The target is a reverse transcriptase zinc-binding domain-containing protein from Triticum urartu, or possibly one domain of it: MELEAHPDRFRWRLSSDGKFSARSTYDCFFFGREYFPCANKLWGSWAPLEIKIFVWLALHNRLWTADRLARRNLQHPPQCPLCCQEEETANHMLLQCSYSREVWYKVLPDRRLHRFTPQADSMLSEWWPSVNAAVTASNRKEFNALVCCVLRLTWLERNSRVFDKVAVLPSILTKRVKEEFAVWKEAR

The starting design is a 63-residue minibinder: MTEEEKREGLIRLLIRIMYHDSNIPEESISEEDQEELKEIFREIKGSGFSDELFEKAFKEVFQ

Backbone model:
Amino acid sequence: MELEAHPDRFRWRLSSDGKFSARSTYDCFFFGREYFPCANKLWGSWAPLEIKIFVWLALHNRLWTADRLARRNLQHPPQCPLCCQEEETANHMLLQCSYSREVWYKVLPDRRLHRFTPQADSMLSEWWPSVNAAVTASNRKEFNALVCCVLRLTWLERNSRVFDKVAVLPSILTKRVKEEFAVWKEAR
Amino acid sequence: MTEEEKREGLIRLLIRIMYHDSNIPEESISEEDQEELKEIFREIKGSGFSDELFEKAFKEVFQ
């Protein structure tokens, strides 16, 4: 039998109506935060807390992409693990990379939104508000959760390539995003 | 849950996502890296950060 060391597990108390969850508790901490670009879009979405914290790290340029690893003299991929053509920065890997742009194009729900597919110079803090403004107001909360889903699953695919040497095509990742997002919607 | 337990849990989650989930080994996490994390928590308004709480959470993530 293999014994695993586990982080302390939180058991979140659910209210009788289900409104207070682990997600809700941590959202209160983050709602009180000072303003940063995309704050309202991030904290107002119904993405799970772990995903919101990941996106918060991405927005603050704290993901361990190759450029950051290189500055710390840590082992790193020589090029972006998704496209194998360019330096991996967080904005490249999440938005600008040809792999990621294909996923964004396929995931954006409306032909009118396809023109907002990220470009080679897109920055997350500027791109997200611009595409969000094009979404009908009643759909923005849902759309922002979808953005978080794409960002997270793209990072997981990047890590799968770096650490597990397992890769999927953009069409497969797109399918996984839609499946994961559907799970989030059902759990809502 | 006490406010301190909530803060400790948040610190653990952030450390896990930032370092553990990226396969950054504990021995590669320098004192400078730990100060970066502490600075992130000080930026989170109302977080109630302390060095003692951080060190407890850090150790628990890498146990």

The site is largely helical. The binder's first helix lies across the target's hydrophobic Ile53, Phe54 and Leu57, the following loop meets target Trp64 and Phe163, and the second helix faces target Trp56, Arg62, Arg68 and Arg72. Nothing here has been tested in the laboratory; all structures and effects on binding are computed.

## Mutant 1

Binder Ser22, ending the first helix, rests on target Trp64, while binder Glu36 in the second forms salt bridges with target Arg62 and Arg68. What happens with arginine in place of Ser22 and asparagine in place of Glu36?

The mutant ranks far lower than the start, which remains the running best. No reliable pose emerges, but adding positive charge and removing negative charge near the target's arginines probably works against it.

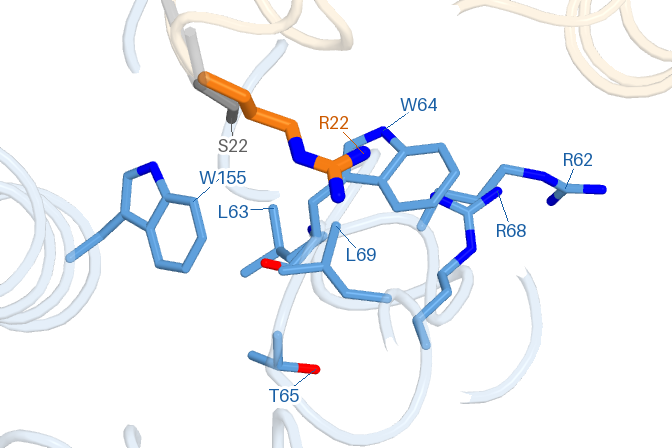
Arginine (orange) in place of binder Ser22 (gray), with target residues in blue, including Trp64 and Arg68. Each close-up shows one of several predicted models, with close polar atoms joined by dashes; the description keeps to bonds found in a majority of the models.

## Mutant 2

Binder Asp21, in the first helix, sits near the like-charged target Glu50; binder Ile40, in the second, touches target Trp56 and Arg62. How do histidine in place of Asp21 and valine in place of Ile40 fare?

They are predicted to be damaging. The binder cannot be placed with confidence, so contacts offer no explanation.

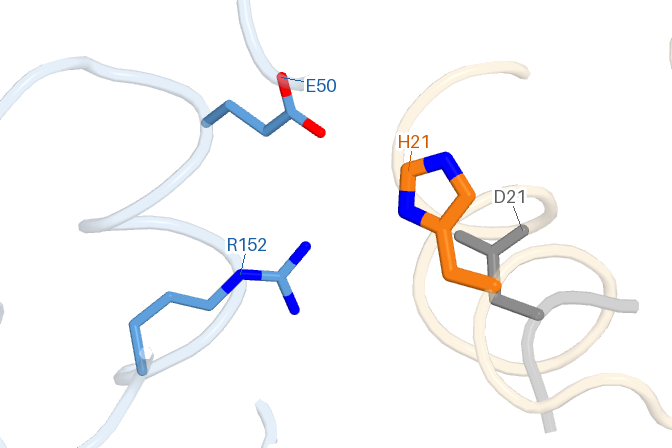
Histidine in place of binder Asp21, with target Glu50 and Arg152.

## Mutant 3

In the binder's loop, Asn23 touches target Phe163 and Ile24 touches target Trp64. What follows from leucine in place of Asn23 and tyrosine in place of Ile24?

This pair ranks far lower and gives no dependable pose. Extra hydrophobic bulk may suit this loop poorly, even beside aromatic partners.

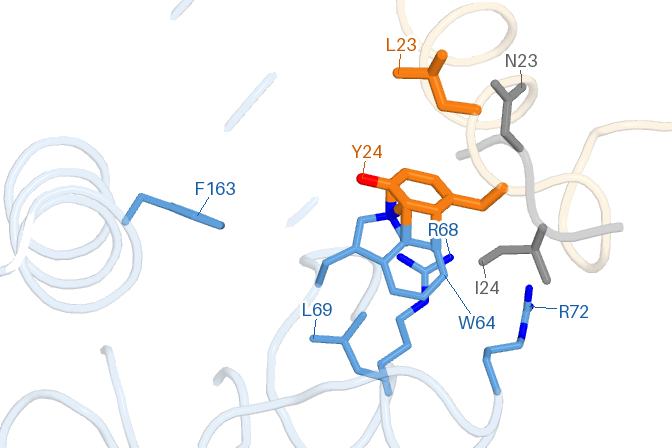
Leucine and tyrosine in place of binder Asn23 and Ile24, with target Trp64 and Phe163.

## Mutant 4

Binder Lys6, in the first helix, meets target Thr25, and binder Lys45, in the second, meets target Arg33. What does arginine in place of each do?

The substitutions are predicted to be tolerated, and the running best stays. Binder Arg6 still meets target Thr25, while binder Arg45 has no steady partner. Both keep a long, positive side chain, which may be why little changes.

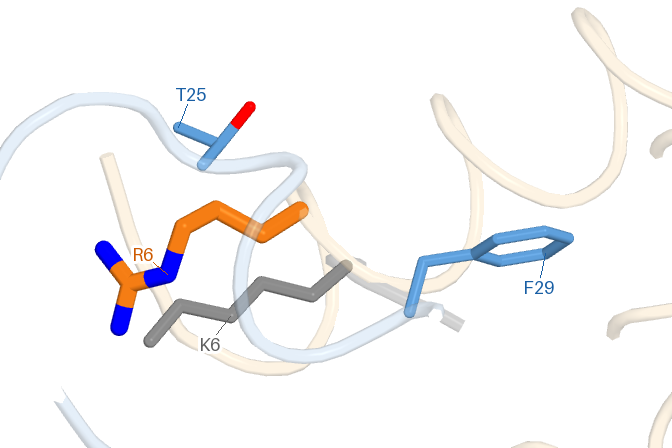
Arginine in place of binder Lys6, with target Thr25 and Phe29.

## Mutant 5

Binder Ile17, in the first helix, nestles among target Glu50, Ile53, Phe54 and Leu57, and binder Asn23 touches target Phe163. How does a mutant with leucine in place of Ile17 and arginine in place of Asn23 rank?

It ranks far higher and becomes the running best. Both residues keep their partners, and binder Arg23 adds a salt bridge to target Asp164. The pose shifts, taking binder Asp21 away from target Glu50. Better charge pairing and leucine's different branching could both contribute.

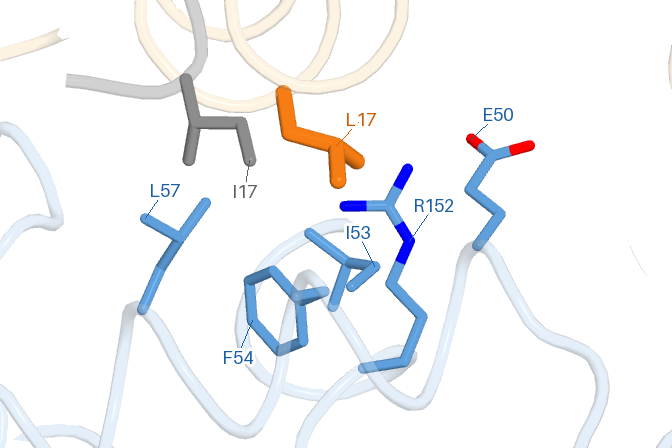
Leucine in place of binder Ile17, with target Glu50, Ile53, Phe54 and Leu57.

## Mutant 6

In the binder's second helix, Asp33 pairs with target Arg72, and Ile44 lies against target Trp43, Ile53 and Trp56. What comes of tyrosine in place of Asp33 and asparagine in place of Ile44?

The combination is predicted to be damaging. Binder Tyr33 touches target Trp64, Arg72 and Leu74, while binder Asn44 meets only target Glu34. Salt bridges to target Arg72 and Arg62 disappear in the shifted pose, and these losses, with the vacated hydrophobic patch, probably outweigh tyrosine's contacts.

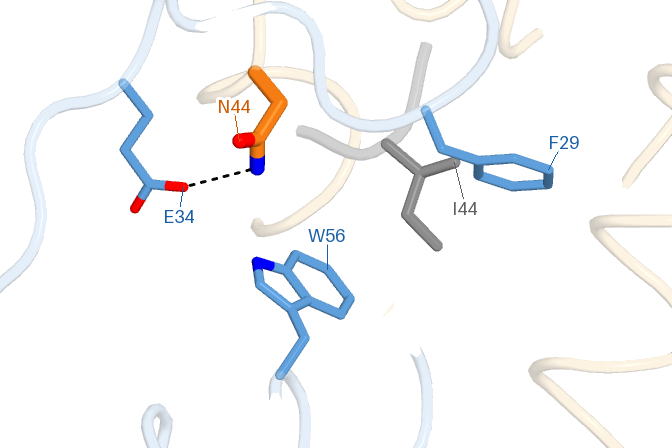
Asparagine in place of binder Ile44, with target Phe29, Glu34 and Trp56.

## Mutant 7

Binder Asp21 now has a salt bridge to target Arg152 and a backbone hydrogen bond with target Asn159. Binder Glu43, in the second helix, touches target Trp56 and pairs with target Arg62. What about threonine in place of Asp21 and leucine in place of Glu43?

The result ranks far lower, with no trustworthy pose. Removing acidic partners from two target arginines is a likely cause.

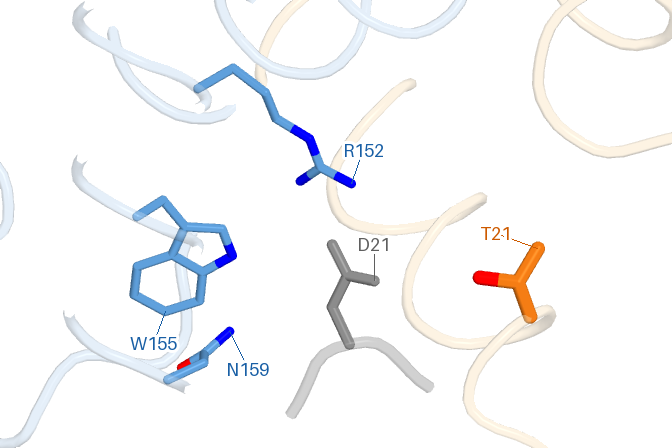
Threonine in place of binder Asp21, with target Arg152, Trp155 and Asn159.

## Mutant 8

Binder Met18, in the first helix, touches target Leu57 and has a backbone hydrogen bond with target Trp64; binder Ile44 contacts target Trp43, Ile53 and Trp56. How do tyrosine in place of Met18 and threonine in place of Ile44 compare?

They rank about level with the running best and are not kept. Binder Tyr18 retains methionine's contacts, leans on target Arg62 and Trp64, and hydrogen-bonds to target Arg68, while binder Thr44 only grazes the surface. Gain and loss may cancel.

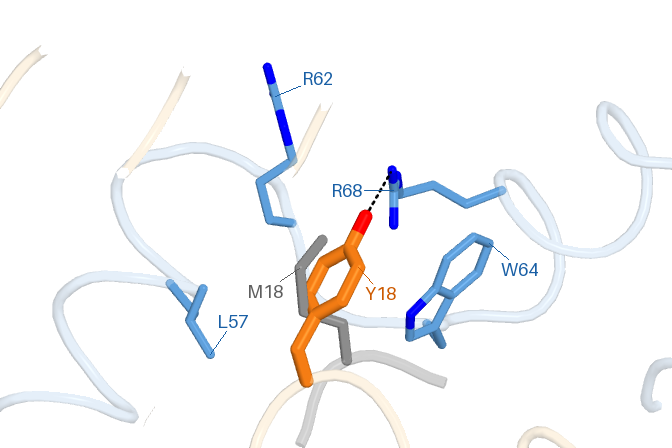
Tyrosine in place of binder Met18, with target Leu57, Arg62, Trp64 and Arg68.

## Mutant 9

In the binder's third helix, Leu53 brushes target Trp43 and Lys52, and Ala57 touches target Leu49. What is the effect of glutamate in place of Leu53 and phenylalanine in place of Ala57?

The pair is predicted to be advantageous and is carried forward. Binder Glu53 touches target Leu49 and forms a salt bridge with target Lys52; binder Phe57 covers target Leu49 and Glu50. A complementary charge and broader packing plausibly both help.

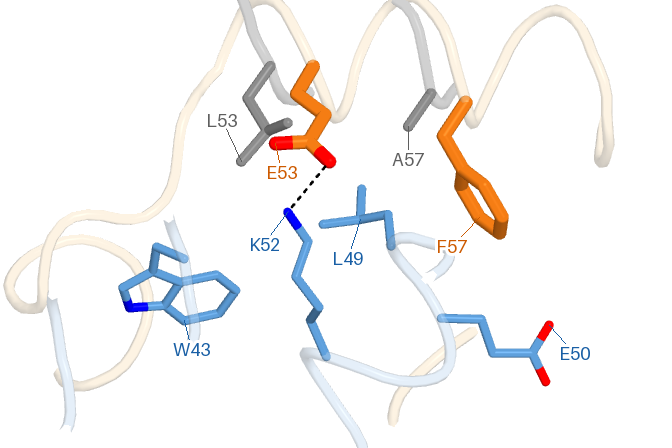
Glutamate and phenylalanine in place of binder Leu53 and Ala57, with target Leu49, Glu50 and Lys52.

## Mutant 10

Binder Leu17 sits among target Glu50, Ile53, Phe54 and Leu57, and binder Asp21 pairs with target Arg152. Where do asparagine in place of Leu17 and histidine in place of Asp21 leave the design?

It ranks far lower. Binder Asn17 hydrogen-bonds to target Arg152 but loses target Glu50 and Leu57; binder His21 trades the salt bridge for a hydrogen bond to target Glu50. The new bonds probably cannot repay the lost charge pair and the cost of a polar group on a hydrophobic patch.

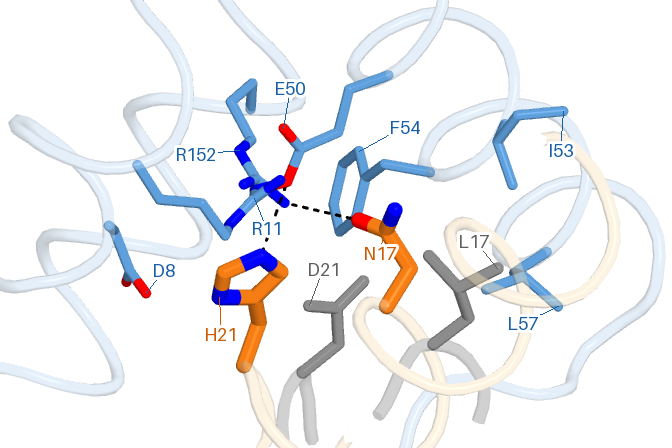
Asparagine and histidine in place of binder Leu17 and Asp21, with target Glu50, Phe54 and Arg152.

## Mutant 11

Binder Met18 contacts target Leu57 and Trp64, and binder Ile44 now touches target Trp43 and Trp56. What results from valine in place of Met18 and arginine in place of Ile44?

Together they are predicted to be severely damaging, and the pose is uncertain. Valine may be too short, or arginine too long and charged for its hydrophobic surroundings.

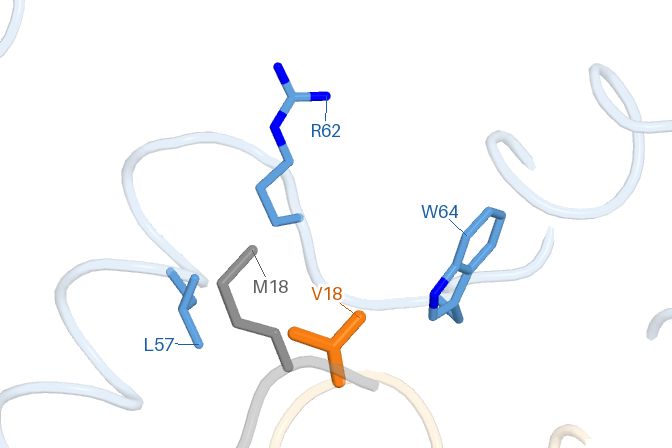
Valine in place of binder Met18, with target Leu57, Arg62 and Trp64.

## Mutant 12

Binder Asp33 pairs with target Arg72, while binder Glu39, on the same helix, has no lasting contact. How do glutamate in place of Asp33 and threonine in place of Glu39 fare?

They are predicted to be tolerated but are not adopted. The binder shifts, its Glu33 moving to target Ser21 and Ala22 and its Thr39 staying free. Further contacts along target Lys19 to Ser21 may offset lost salt bridges to target Arg68 and Arg72.

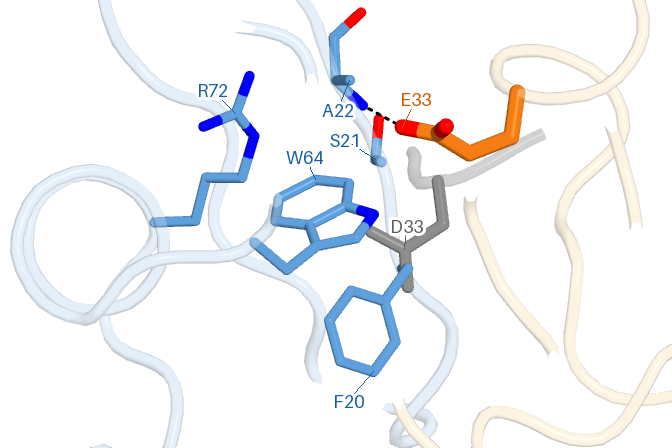
Glutamate in place of binder Asp33, with target Ser21, Ala22 and Arg72.

## Mutant 13

Binder Gly48, in a loop, skims target Trp43, and binder Glu53 contacts target Leu49 and Lys52. What happens with histidine in place of Gly48 and phenylalanine in place of Glu53?

The mutant ranks far lower. Binder His48 finds no steady partner, and binder Phe53 keeps target Leu49 but cannot pair with target Lys52. Binder Ile44 and Ser47 also lose contacts with target Trp43, so both the missing charge and a disturbed loop may matter.

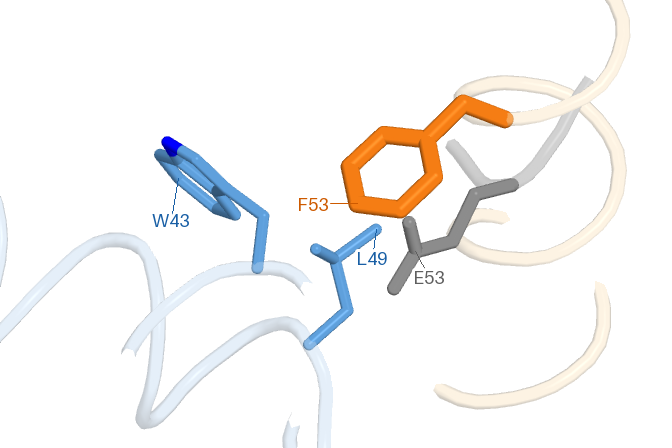
Phenylalanine in place of binder Glu53, with target Trp43 and Leu49.

## Mutant 14

Binder Arg16, in the first helix, forms a salt bridge with target Glu50, and binder Ile24 rests on target Trp64. What do methionine in place of Arg16 and threonine in place of Ile24 bring?

They are predicted to be highly damaging, leaving no credible pose. Losing the charge pair, reducing hydrophobic cover on the tryptophan, or both could be responsible.

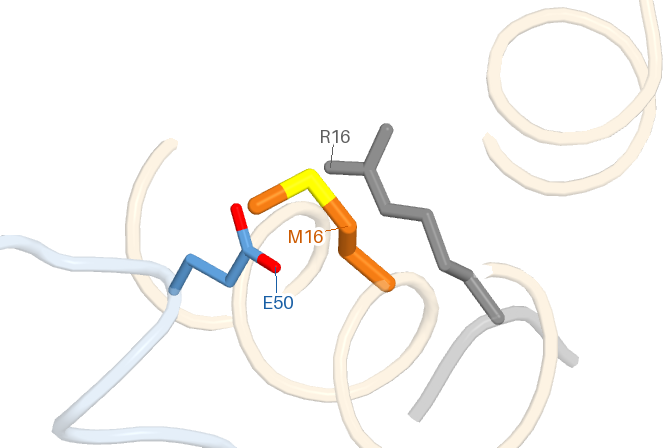
Methionine in place of binder Arg16, with target Glu50.

## Mutant 15

Binder Ile40 touches target Trp56, Leu57 and Arg62, and binder Glu53 pairs with target Lys52. How do histidine in place of Ile40 and leucine in place of Glu53 rank?

They rank far lower. Binder His40 loses target Leu57, binder Leu53 hardly reaches target Leu49 and Lys52, and binder Glu36 loses a salt bridge to target Arg72. The broken charge pairs are a plausible cause.

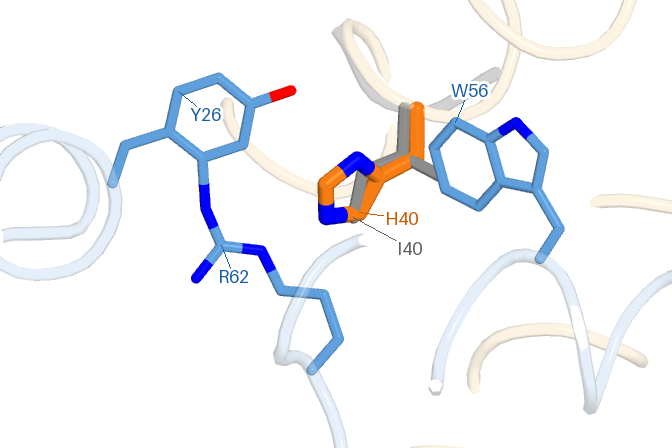
Histidine in place of binder Ile40, with target Tyr26, Trp56 and Arg62.

## Mutant 16

Binder Ile40 lies against target Trp56, Leu57 and Arg62; binder Ser47, in a loop, touches target Phe36 and hydrogen-bonds to target Trp43. What follows from serine in place of Ile40 and glycine in place of Ser47?

This mutant ranks higher and becomes the running best. Binder Ser40 keeps target Trp56 and hydrogen-bonds to target Arg62, while binder Gly47 makes no steady contact. The shifted pose sheds some contacts but brings binder Leu10 onto target Ile53 and binder Asp33 onto target Trp64. The new hydrogen bond or a more flexible loop may allow a better fit.

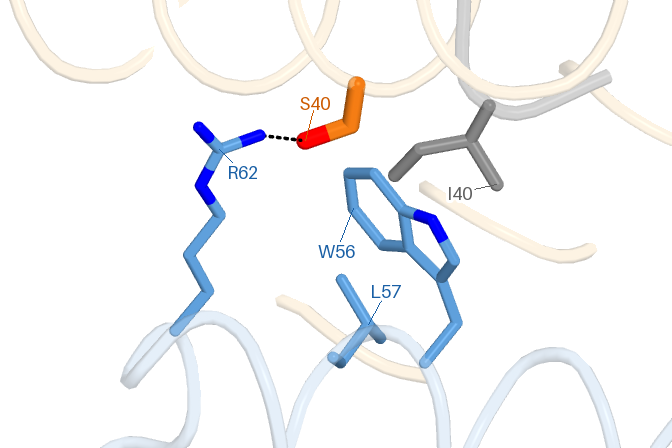
Serine in place of binder Ile40, with target Trp56, Leu57 and Arg62.

## Mutant 17

In the binder's second helix, Arg42 grazes target Arg33 and Lys45 lies on target Phe29. What about glutamate in place of Arg42 and glycine in place of Lys45?

The pair is predicted to be damaging. Binder Glu42 has no stable partner, binder Gly45 makes only glancing contact, and binder Leu10 leaves target Ile53. Glycine may cost both packing and helix stability.

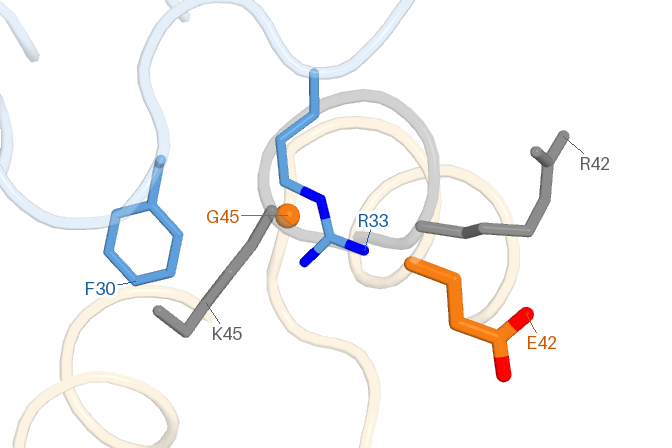
Glutamate and glycine in place of binder Arg42 and Lys45, with target Phe30 and Arg33.

## Mutant 18

Binder Arg23 rests on target Phe163, and binder Ile24 on target Trp64. How does the design respond to valine in place of Arg23 and tryptophan in place of Ile24?

It ranks far lower and cannot be positioned reliably. As in mutant 3, a nonpolar residue followed by a large aromatic one seems to fit this loop badly.

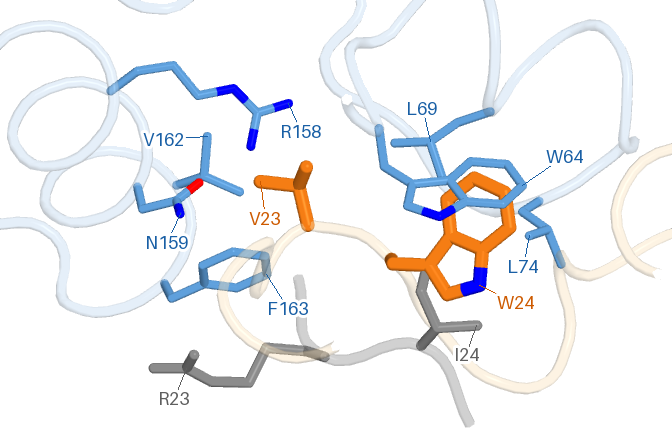
Valine and tryptophan in place of binder Arg23 and Ile24, with target Trp64 and Phe163.

## The resulting design

The overall best is mutant 16, which ranks far higher than the start and carries Leu17, Arg23, Ser40, Gly47, Glu53 and Phe57: MTEEEKREGLIRLLIRLMYHDSRIPEESISEEDQEELKESFREIKGGGFSDEEFEKFFKEVFQ

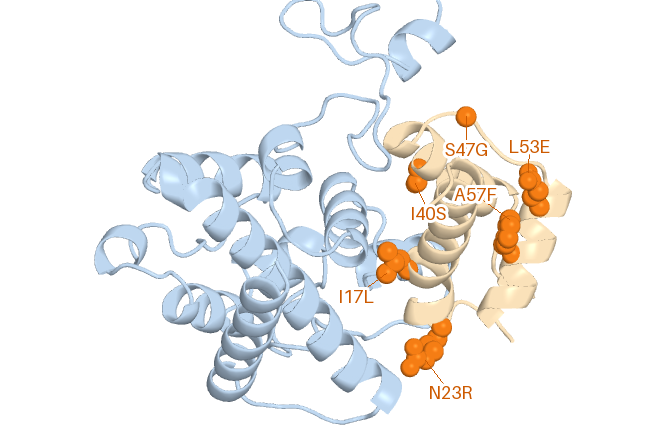
The final complex, with the target pale blue, the binder pale orange and side chains that differ from the start as orange spheres.

Because substitutions come in pairs, each position's role is an inference. The predictions favor a hydrophobic face of binder Leu10, Leu13, Leu14, Leu17 and Met18 over target Ile53, Phe54 and Leu57, with binder Ile24 on target Trp64 and binder Ile44 on target Trp56. Around this core they favor complementary charges: binder Arg16 for target Glu50, and acids at binder positions 33, 36 and 43 for target Arg72, Arg68 and Arg62.

They also favor, in the binder, arginine at 23 beside target Phe163, a small hydrogen-bonding serine at 40 together with glycine at 47, aspartate at 21, and glutamate at 53 together with phenylalanine at 57, although the last three are not among the final pose's contacts. The changes to avoid, by these predictions, are removing charged partners of the target's residues, a polar side chain at 17, asparagine or arginine at 44, glycine at 45, and a nonpolar residue at 23 combined with a bulky aromatic at 24.